User: How does a small protein grip a surface crowded with arginines and lysines, when those charged side chains are already comfortable in water? The target is a helix-turn-helix protein from Alicyclobacillus, and the binder is an 81-residue minibinder.

Target: MLGERLRTLRKSRNLKRDDVASAIGVTPRVITFYETGDKKPTLDTAIKLADFFDVSLDYLVGRSDDPTPPNRKCTGGH

Starting binder: PPTPRERARAGRIAYLEMVDEAARNGRDPNNGIIVPSDIDYLVEKAEDEGLSAEAIAYIRRTMRRNIGATAADLARKVRAQ

Co-folded model of the target and the binder:
Amino acid sequence: MLGERLRTLRKSRNLKRDDVASAIGVTPRVITFYETGDKKPTLDTAIKLADFFDVSLDYLVGRSDDPTPPNRKCTGGH
Amino acid sequence: PPTPRERARAGRIAYLEMVDEAARNGRDPNNGIIVPSDIDYLVEKAEDEGLSAEAIAYIRRTMRRNIGATAADLARKVRAQ
């Protein structure tokens, strides 16, 4: 689920909701709603979140367990 | 110097004012109505700031009693205490 992965990504990078909110142009309350599942982000917002965390959109929305963005799968050489 | 309870109160007021501002500007999806998820945000913020378990419990009690209230009304009520 997007909300659970969003929280995990944010906490793993030691970011506050205020930090994520500022980066993508929403309020910290809206970030909370995304994390709890009270609201779903628009497609545009989900893309901004994926780009901000440098993960694939498929990972963020729960379609894949591979966080590697499609254009960066070759970056690590493995 | 403020007690942990006073710091928790101040944090709630600041958060509620932020929610009220977003509602006035049409940017809040809940139109300023306090929901259970708001507890999660305030508790996490209090933990990050190092507030005591007692202060965090105070936040949970206060916010739980006010689910369904507007942020503006709650801010005024908390400030008057």

Model: In general, it has to replace that water with well-placed partners and cover whatever nonpolar surface is exposed. Nothing here is measured in a lab: both the structures and the effect of each substitution come from computational prediction.

At the start, the binder's first helix lies against target Pro28 and Arg29. The following loop covers target Phe33 and also meets Arg29, while the second helix presents acidic side chains to target Arg7, Arg10 and Arg17. Each design is compared with the reference, meaning the best design so far.

User: What does A22F do in the binder's first helix?

Model: It is predicted to be severely damaging. Binder Ala22 only grazes target Thr27, and with phenylalanine there the binder cannot be placed reliably. A plausible inference is that the ring needs more room than this edge of the interface offers. The starting design remains the reference.

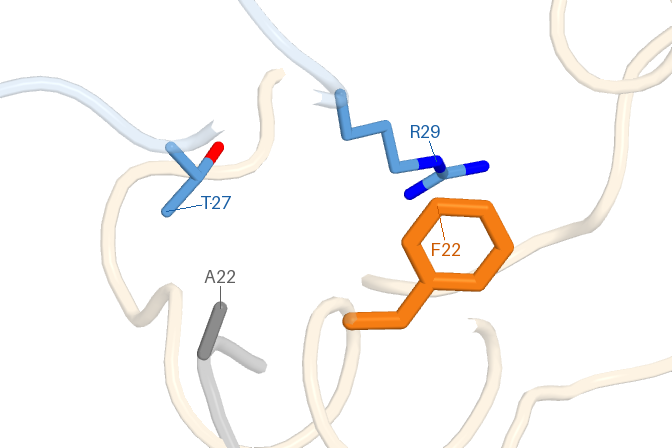
A22F beside target Thr27 and Arg29, with the old side chain in gray, the new one in orange and target residues in blue. The close-ups each come from a single predicted structure, whose polar contacts are dashed; the description keeps to bonds found in a majority of the models.

User: What about S52D, in the loop after the second helix?

Model: The modelled interaction gets stronger, and this design becomes the reference. Neither serine nor aspartate keeps a steady contact with the target, and binder Lys45 actually loses its salt bridge to target Asp18. The contacts do not explain the gain, though extra negative charge may suit such a basic site from a distance.

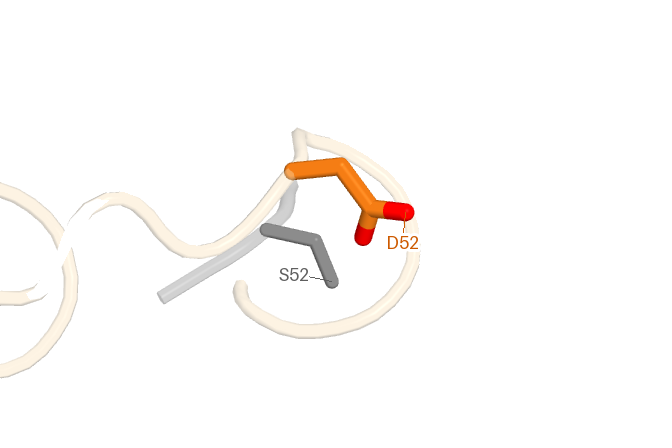
S52D, with no target residue close enough to be drawn.

User: With Asp52 in place, how does V35T fare?

Model: It is expected to reduce affinity, so valine stays. Binder Val35 sits in the loop against the ring of target Phe33. Threonine is similar in shape but trades a methyl for a hydroxyl, and it only brushes target Arg29, Phe33 and Asp38. The likely cost is poorer nonpolar cover for the ring, which a new contact between binder Asp48 and target Lys16 does not offset.

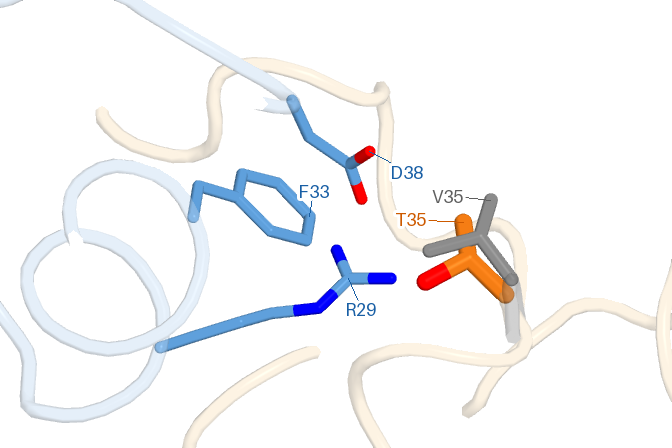
V35T with target Arg29, Phe33 and Asp38.

User: And N30W, in the same loop?

Model: This is predicted to diminish binding sharply, and it is not kept. Binder Asn30 rests against target Phe33, whereas tryptophan loses that contact and just skims target Arg29. Offering one aromatic ring to another helps only if the geometry allows it, and the indole is probably too bulky for this spot.

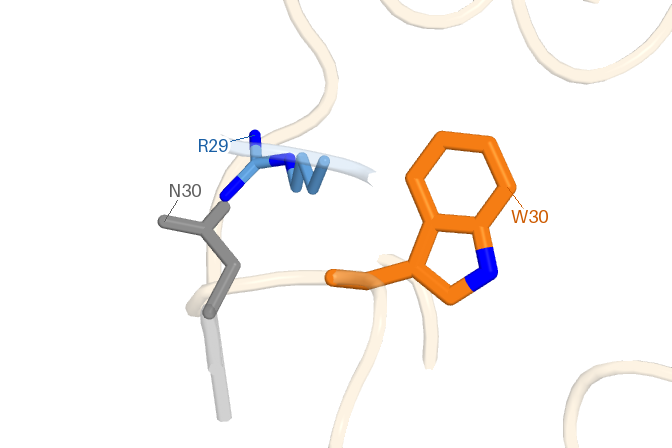
N30W near target Arg29.

User: What happens when Y15Q and D40N come together?

Model: The modelled interaction gets far weaker, and the reference stands. Binder Tyr15, in the first helix, lies against target Arg29. Binder Asp40, in the second, forms salt bridges with target Arg7 and Arg17 and touches Thr36. The pair removes both an aromatic face and a negative charge, and no dependable binding arrangement emerges. Either loss could be responsible.

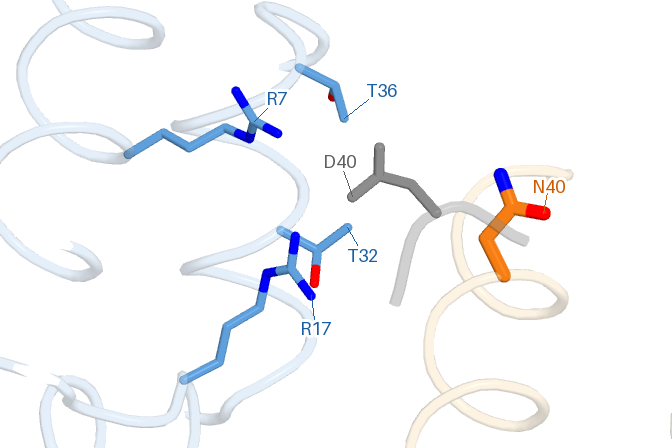
D40N with target Arg7, Arg17, Thr32 and Thr36.

User: How about I34Q with E44D?

Model: Together they are expected to hurt badly, and neither is carried forward. Binder Ile34, in the loop, has only a glancing contact with target Arg29, but Glu44 in the second helix bridges to target Arg10, Lys11 and Arg17. Aspartate keeps the charge with one carbon less of reach, while glutamine might unsettle the loop. The variant's position is too uncertain to tell these possibilities apart.

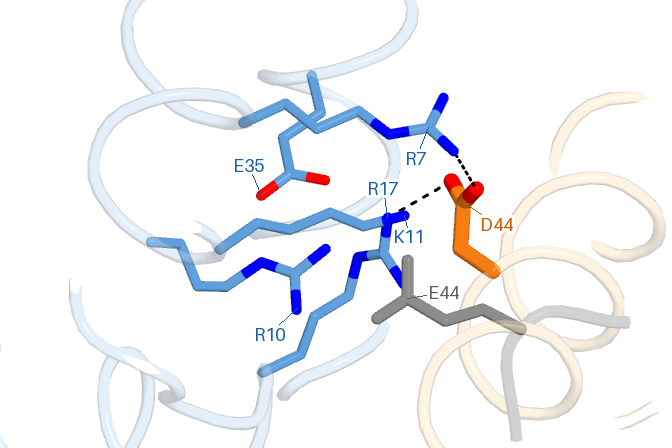
E44D with target Arg7, Arg10, Lys11, Arg17 and Glu35.

User: Suppose E44D is paired with S37D instead?

Model: That is also predicted to be strongly damaging, so the reference is unchanged. Binder Ser37, in the second helix, touches target Phe33 and hydrogen-bonds to Thr36 and Asp38. Aspartate keeps the bond to Thr36 but loses the one to target Asp38, now a nearby like charge.

Meanwhile, binder Asp44 pairs with target Arg7 and Arg17, giving up Arg10 and Lys11. Binder Asp40 loses both of those arginines and its contact with Thr36. Repulsion and rearranged salt bridges may each contribute.

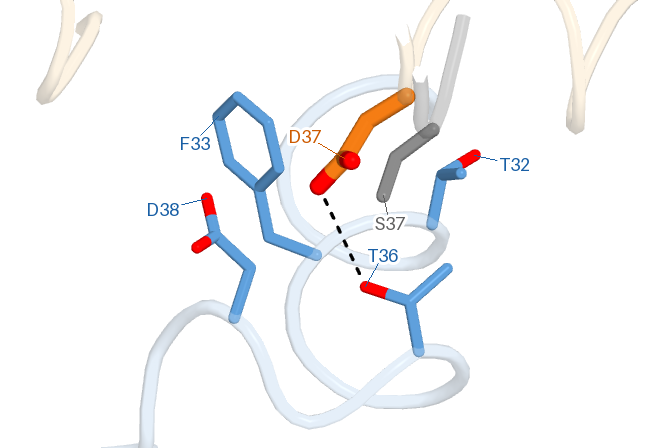
S37D with target Thr32, Phe33, Thr36 and Asp38.

User: What is the effect of D28A plus D38G?

Model: Affinity is expected to fall steeply, and both aspartates are retained. Binder Asp28 in the loop and binder Asp38 in the second helix each form a salt bridge with target Arg29. The substitutions remove both partners, and glycine may also loosen the helix. The prediction no longer settles on a trustworthy complex, which suggests that Arg29 needs acidic company without showing which aspartate matters more.

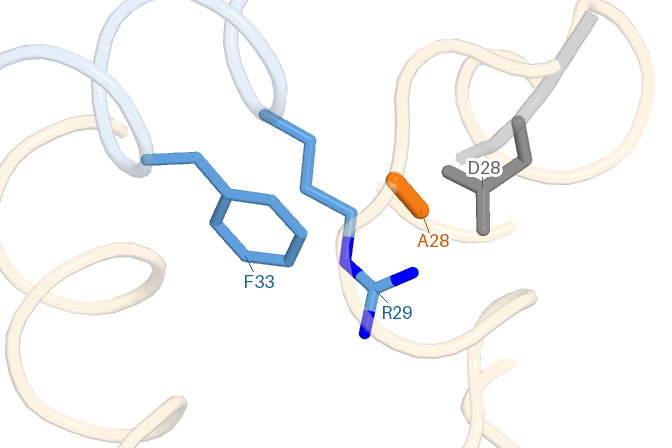
D28A with target Arg29 and Phe33.

User: What does P4D do, near the binder's N terminus?

Model: It is predicted to boost binding, and it joins Asp52 in the new reference. Neither proline nor aspartate at this first-helix position has a lasting target contact. Binder Asp48 regains contact with target Lys16, but that also happens with V35T, so it is a poor explanation on its own. Long-range attraction to the basic site is again possible, as is an effect on the start of the helix.

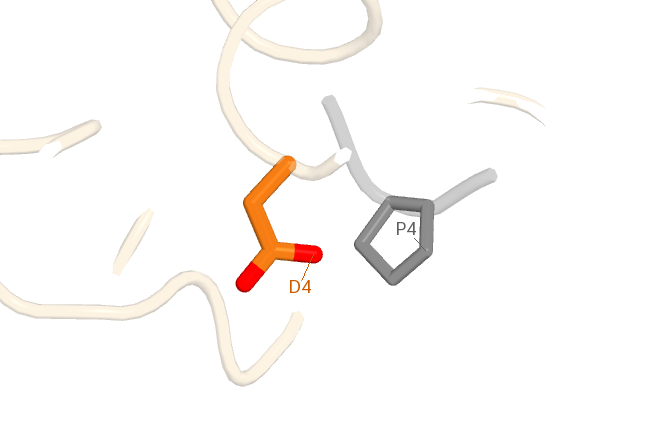
P4D, with no target residue within drawing range.

User: And E44Q by itself?

Model: The modelled interaction gets much weaker, so glutamate stays. Glutamine has nearly the same size and reach as binder Glu44, but no charge for the salt bridges to target Arg10, Lys11 and Arg17. With it, the binder has no convincing placement. Since this is the only substitution, it points strongly to a need for negative charge here.

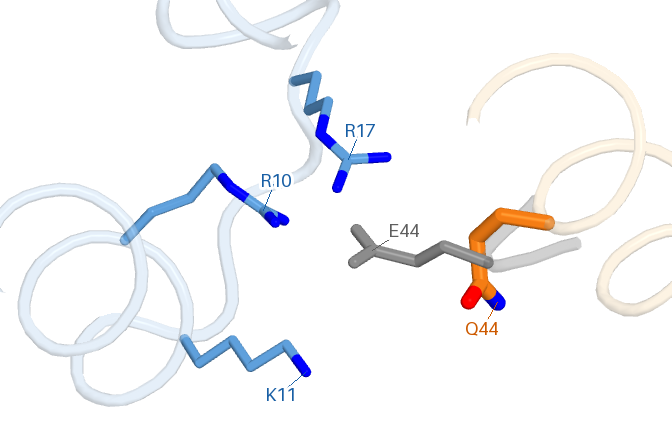
E44Q with target Arg10, Lys11 and Arg17.

User: What if N30V accompanies E44Q?

Model: The combination is expected to reduce affinity greatly and is set aside. Valine replaces binder Asn30 beside target Phe33, glutamine again removes the charge facing the basic cluster, and the docking is unresolved. E44Q is already very damaging in the predictions, so all this shows about valine is that it provides no rescue.

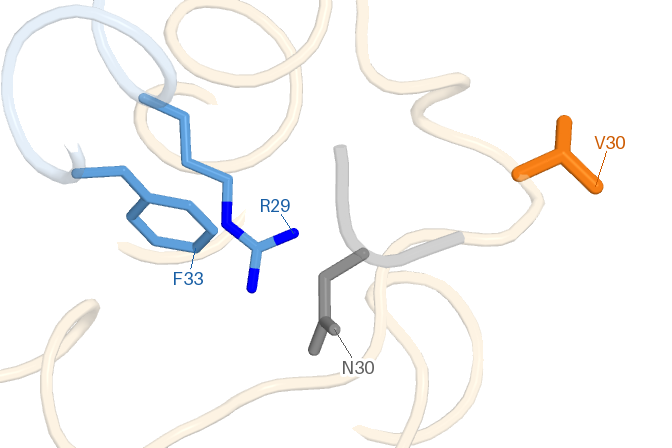
N30V with target Arg29 and Phe33.

User: How do D28S and N30S fare together?

Model: They are predicted to diminish binding severely, leaving the reference as it is. Binder Asp28 lies along target Arg29 and pairs with its charge, while binder Asn30 meets target Phe33. The serines are smaller and neutral, and the binder finds no well-supported position. Lost contacts or a changed loop shape could account for this, and neither substitution can be singled out.

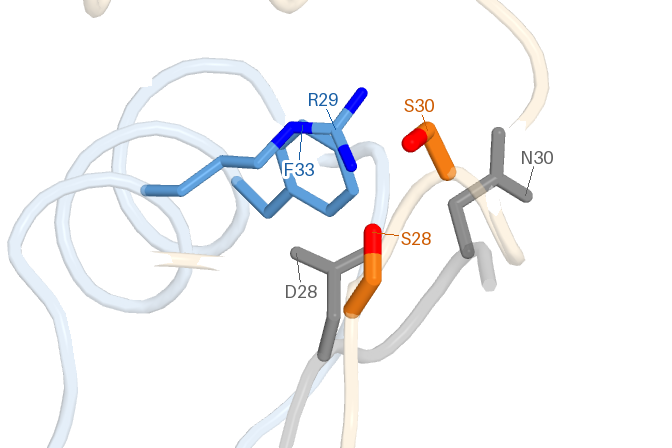
D28S and N30S with target Arg29 and Phe33.

User: What about E44D with K45L?

Model: A large loss of affinity is expected, and neither is adopted. Binder Lys45, in the second helix, is only lightly in touch with target Asp18, and leucine makes no steady contact. Binder Asp44 again pairs with target Arg7 and Arg17, while binder Asp40 loses those partners and Thr36. Seeing this shift twice suggests that the shorter acid competes with Asp40 and leaves Arg10 and Lys11 unattended, although E44D is never tested alone.

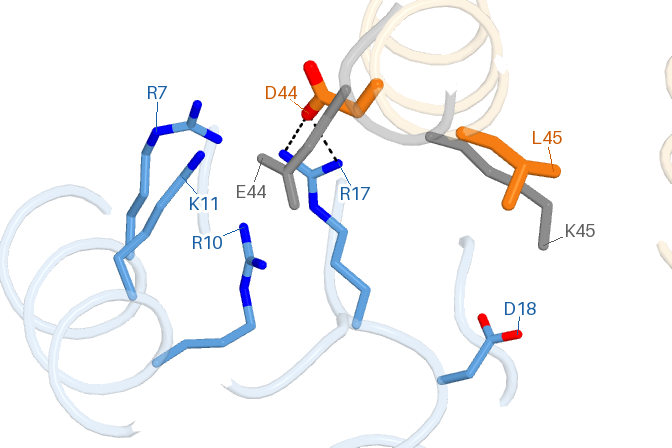
E44D and K45L with target Arg7, Arg10, Lys11, Arg17 and Asp18.

User: What does R27Y do in the loop?

Model: It is predicted to be highly damaging, so arginine is kept. Binder Arg27 makes only faint contact with target Thr27 and Val30, yet the tyrosine variant cannot be positioned with any assurance. Such slight contacts do not explain the size of the effect. Arginine may help shape the loop, or the ring may fit poorly.

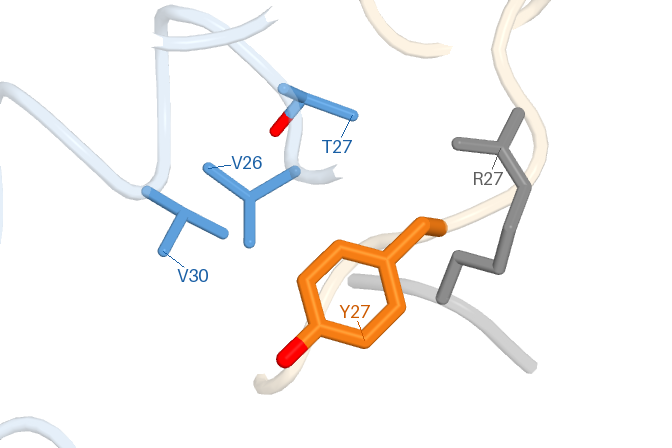
R27Y with target Val26, Thr27 and Val30.

User: And D28E together with D40E?

Model: The pair is expected to hurt substantially, and the reference holds. Binder Asp28 pairs with target Arg29, and binder Asp40 with target Arg7 and Arg17. Glutamate preserves each charge but adds a carbon, and no reliable complex results. The inference is that length matters as well as charge at one or both positions.

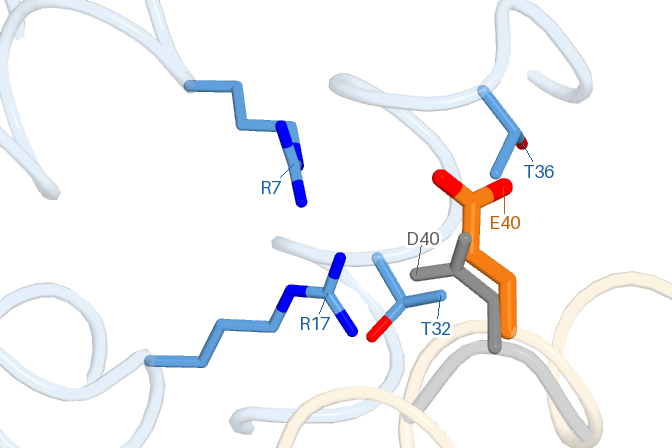
D40E with target Arg7, Arg17, Thr32 and Thr36.

User: What happens with A14S and K45R?

Model: They are expected to enhance affinity, and both enter the reference. Position 14 in the binder's first helix has no steady target contact as alanine or serine. Binder Lys45 grazes target Asp18, whereas arginine keeps no regular contact. Binder Asp48 no longer nestles against target Lys16, though the two form a salt bridge in this design. The contacts offer no clear cause, and neither substitution can take the credit alone.

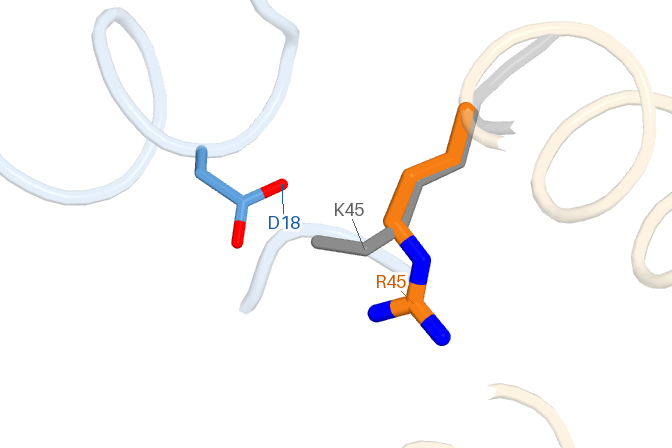
K45R with target Asp18.

User: Which design comes out best overall?

Model: The one carrying P4D, A14S, K45R and S52D, which is predicted to bind far better than the start. Its modelled interface is confident, although none of the four new side chains contacts the target steadily.

Final binder: PPTDRERARAGRISYLEMVDEAARNGRDPNNGIIVPSDIDYLVERAEDEGLDAEAIAYIRRTMRRNIGATAADLARKVRAQ

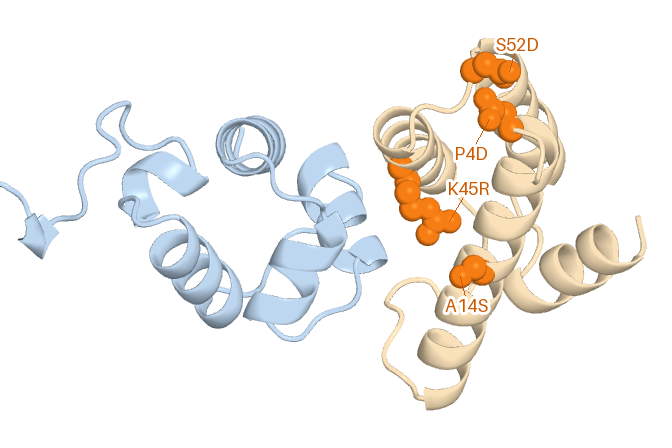
The final complex, with the target in pale blue, the binder in pale orange and the side chains that differ from the start as orange spheres.

User: So what does this target want from a binder?

Model: The predictions favor acids of the right length facing its basic residues. The clearest case is binder Glu44, which reaches target Arg10 and Lys11 in the final design. Binder Asp40 serves target Arg7 and Arg17, and binder Asp48 meets target Lys16. Target Arg29 takes binder Asp28 and Asp38, with Tyr15 and Val19 alongside and a hydrogen bond from the Ile33 backbone. The support for Asp28, Asp38, Asp40 and Tyr15 comes from paired substitutions only.

Around target Phe33, the predictions favor a compact fit from binder Pro29, Asn30 and nonpolar Val35, with neutral Ser37 hydrogen-bonding to target Thr36 and Asp38. Binder Tyr41, never varied, covers target Arg17, Pro28 and Thr32 and hydrogen-bonds to Asp18.

They argue against aromatic side chains at binder positions 22, 27 and 30, threonine at 35 and loss of the charge at 44. More tentatively, they discourage resizing the interface acids or placing an acid beside target Asp38. Extra negative charge is favored away from the contact surface, at binder positions 4 and 52.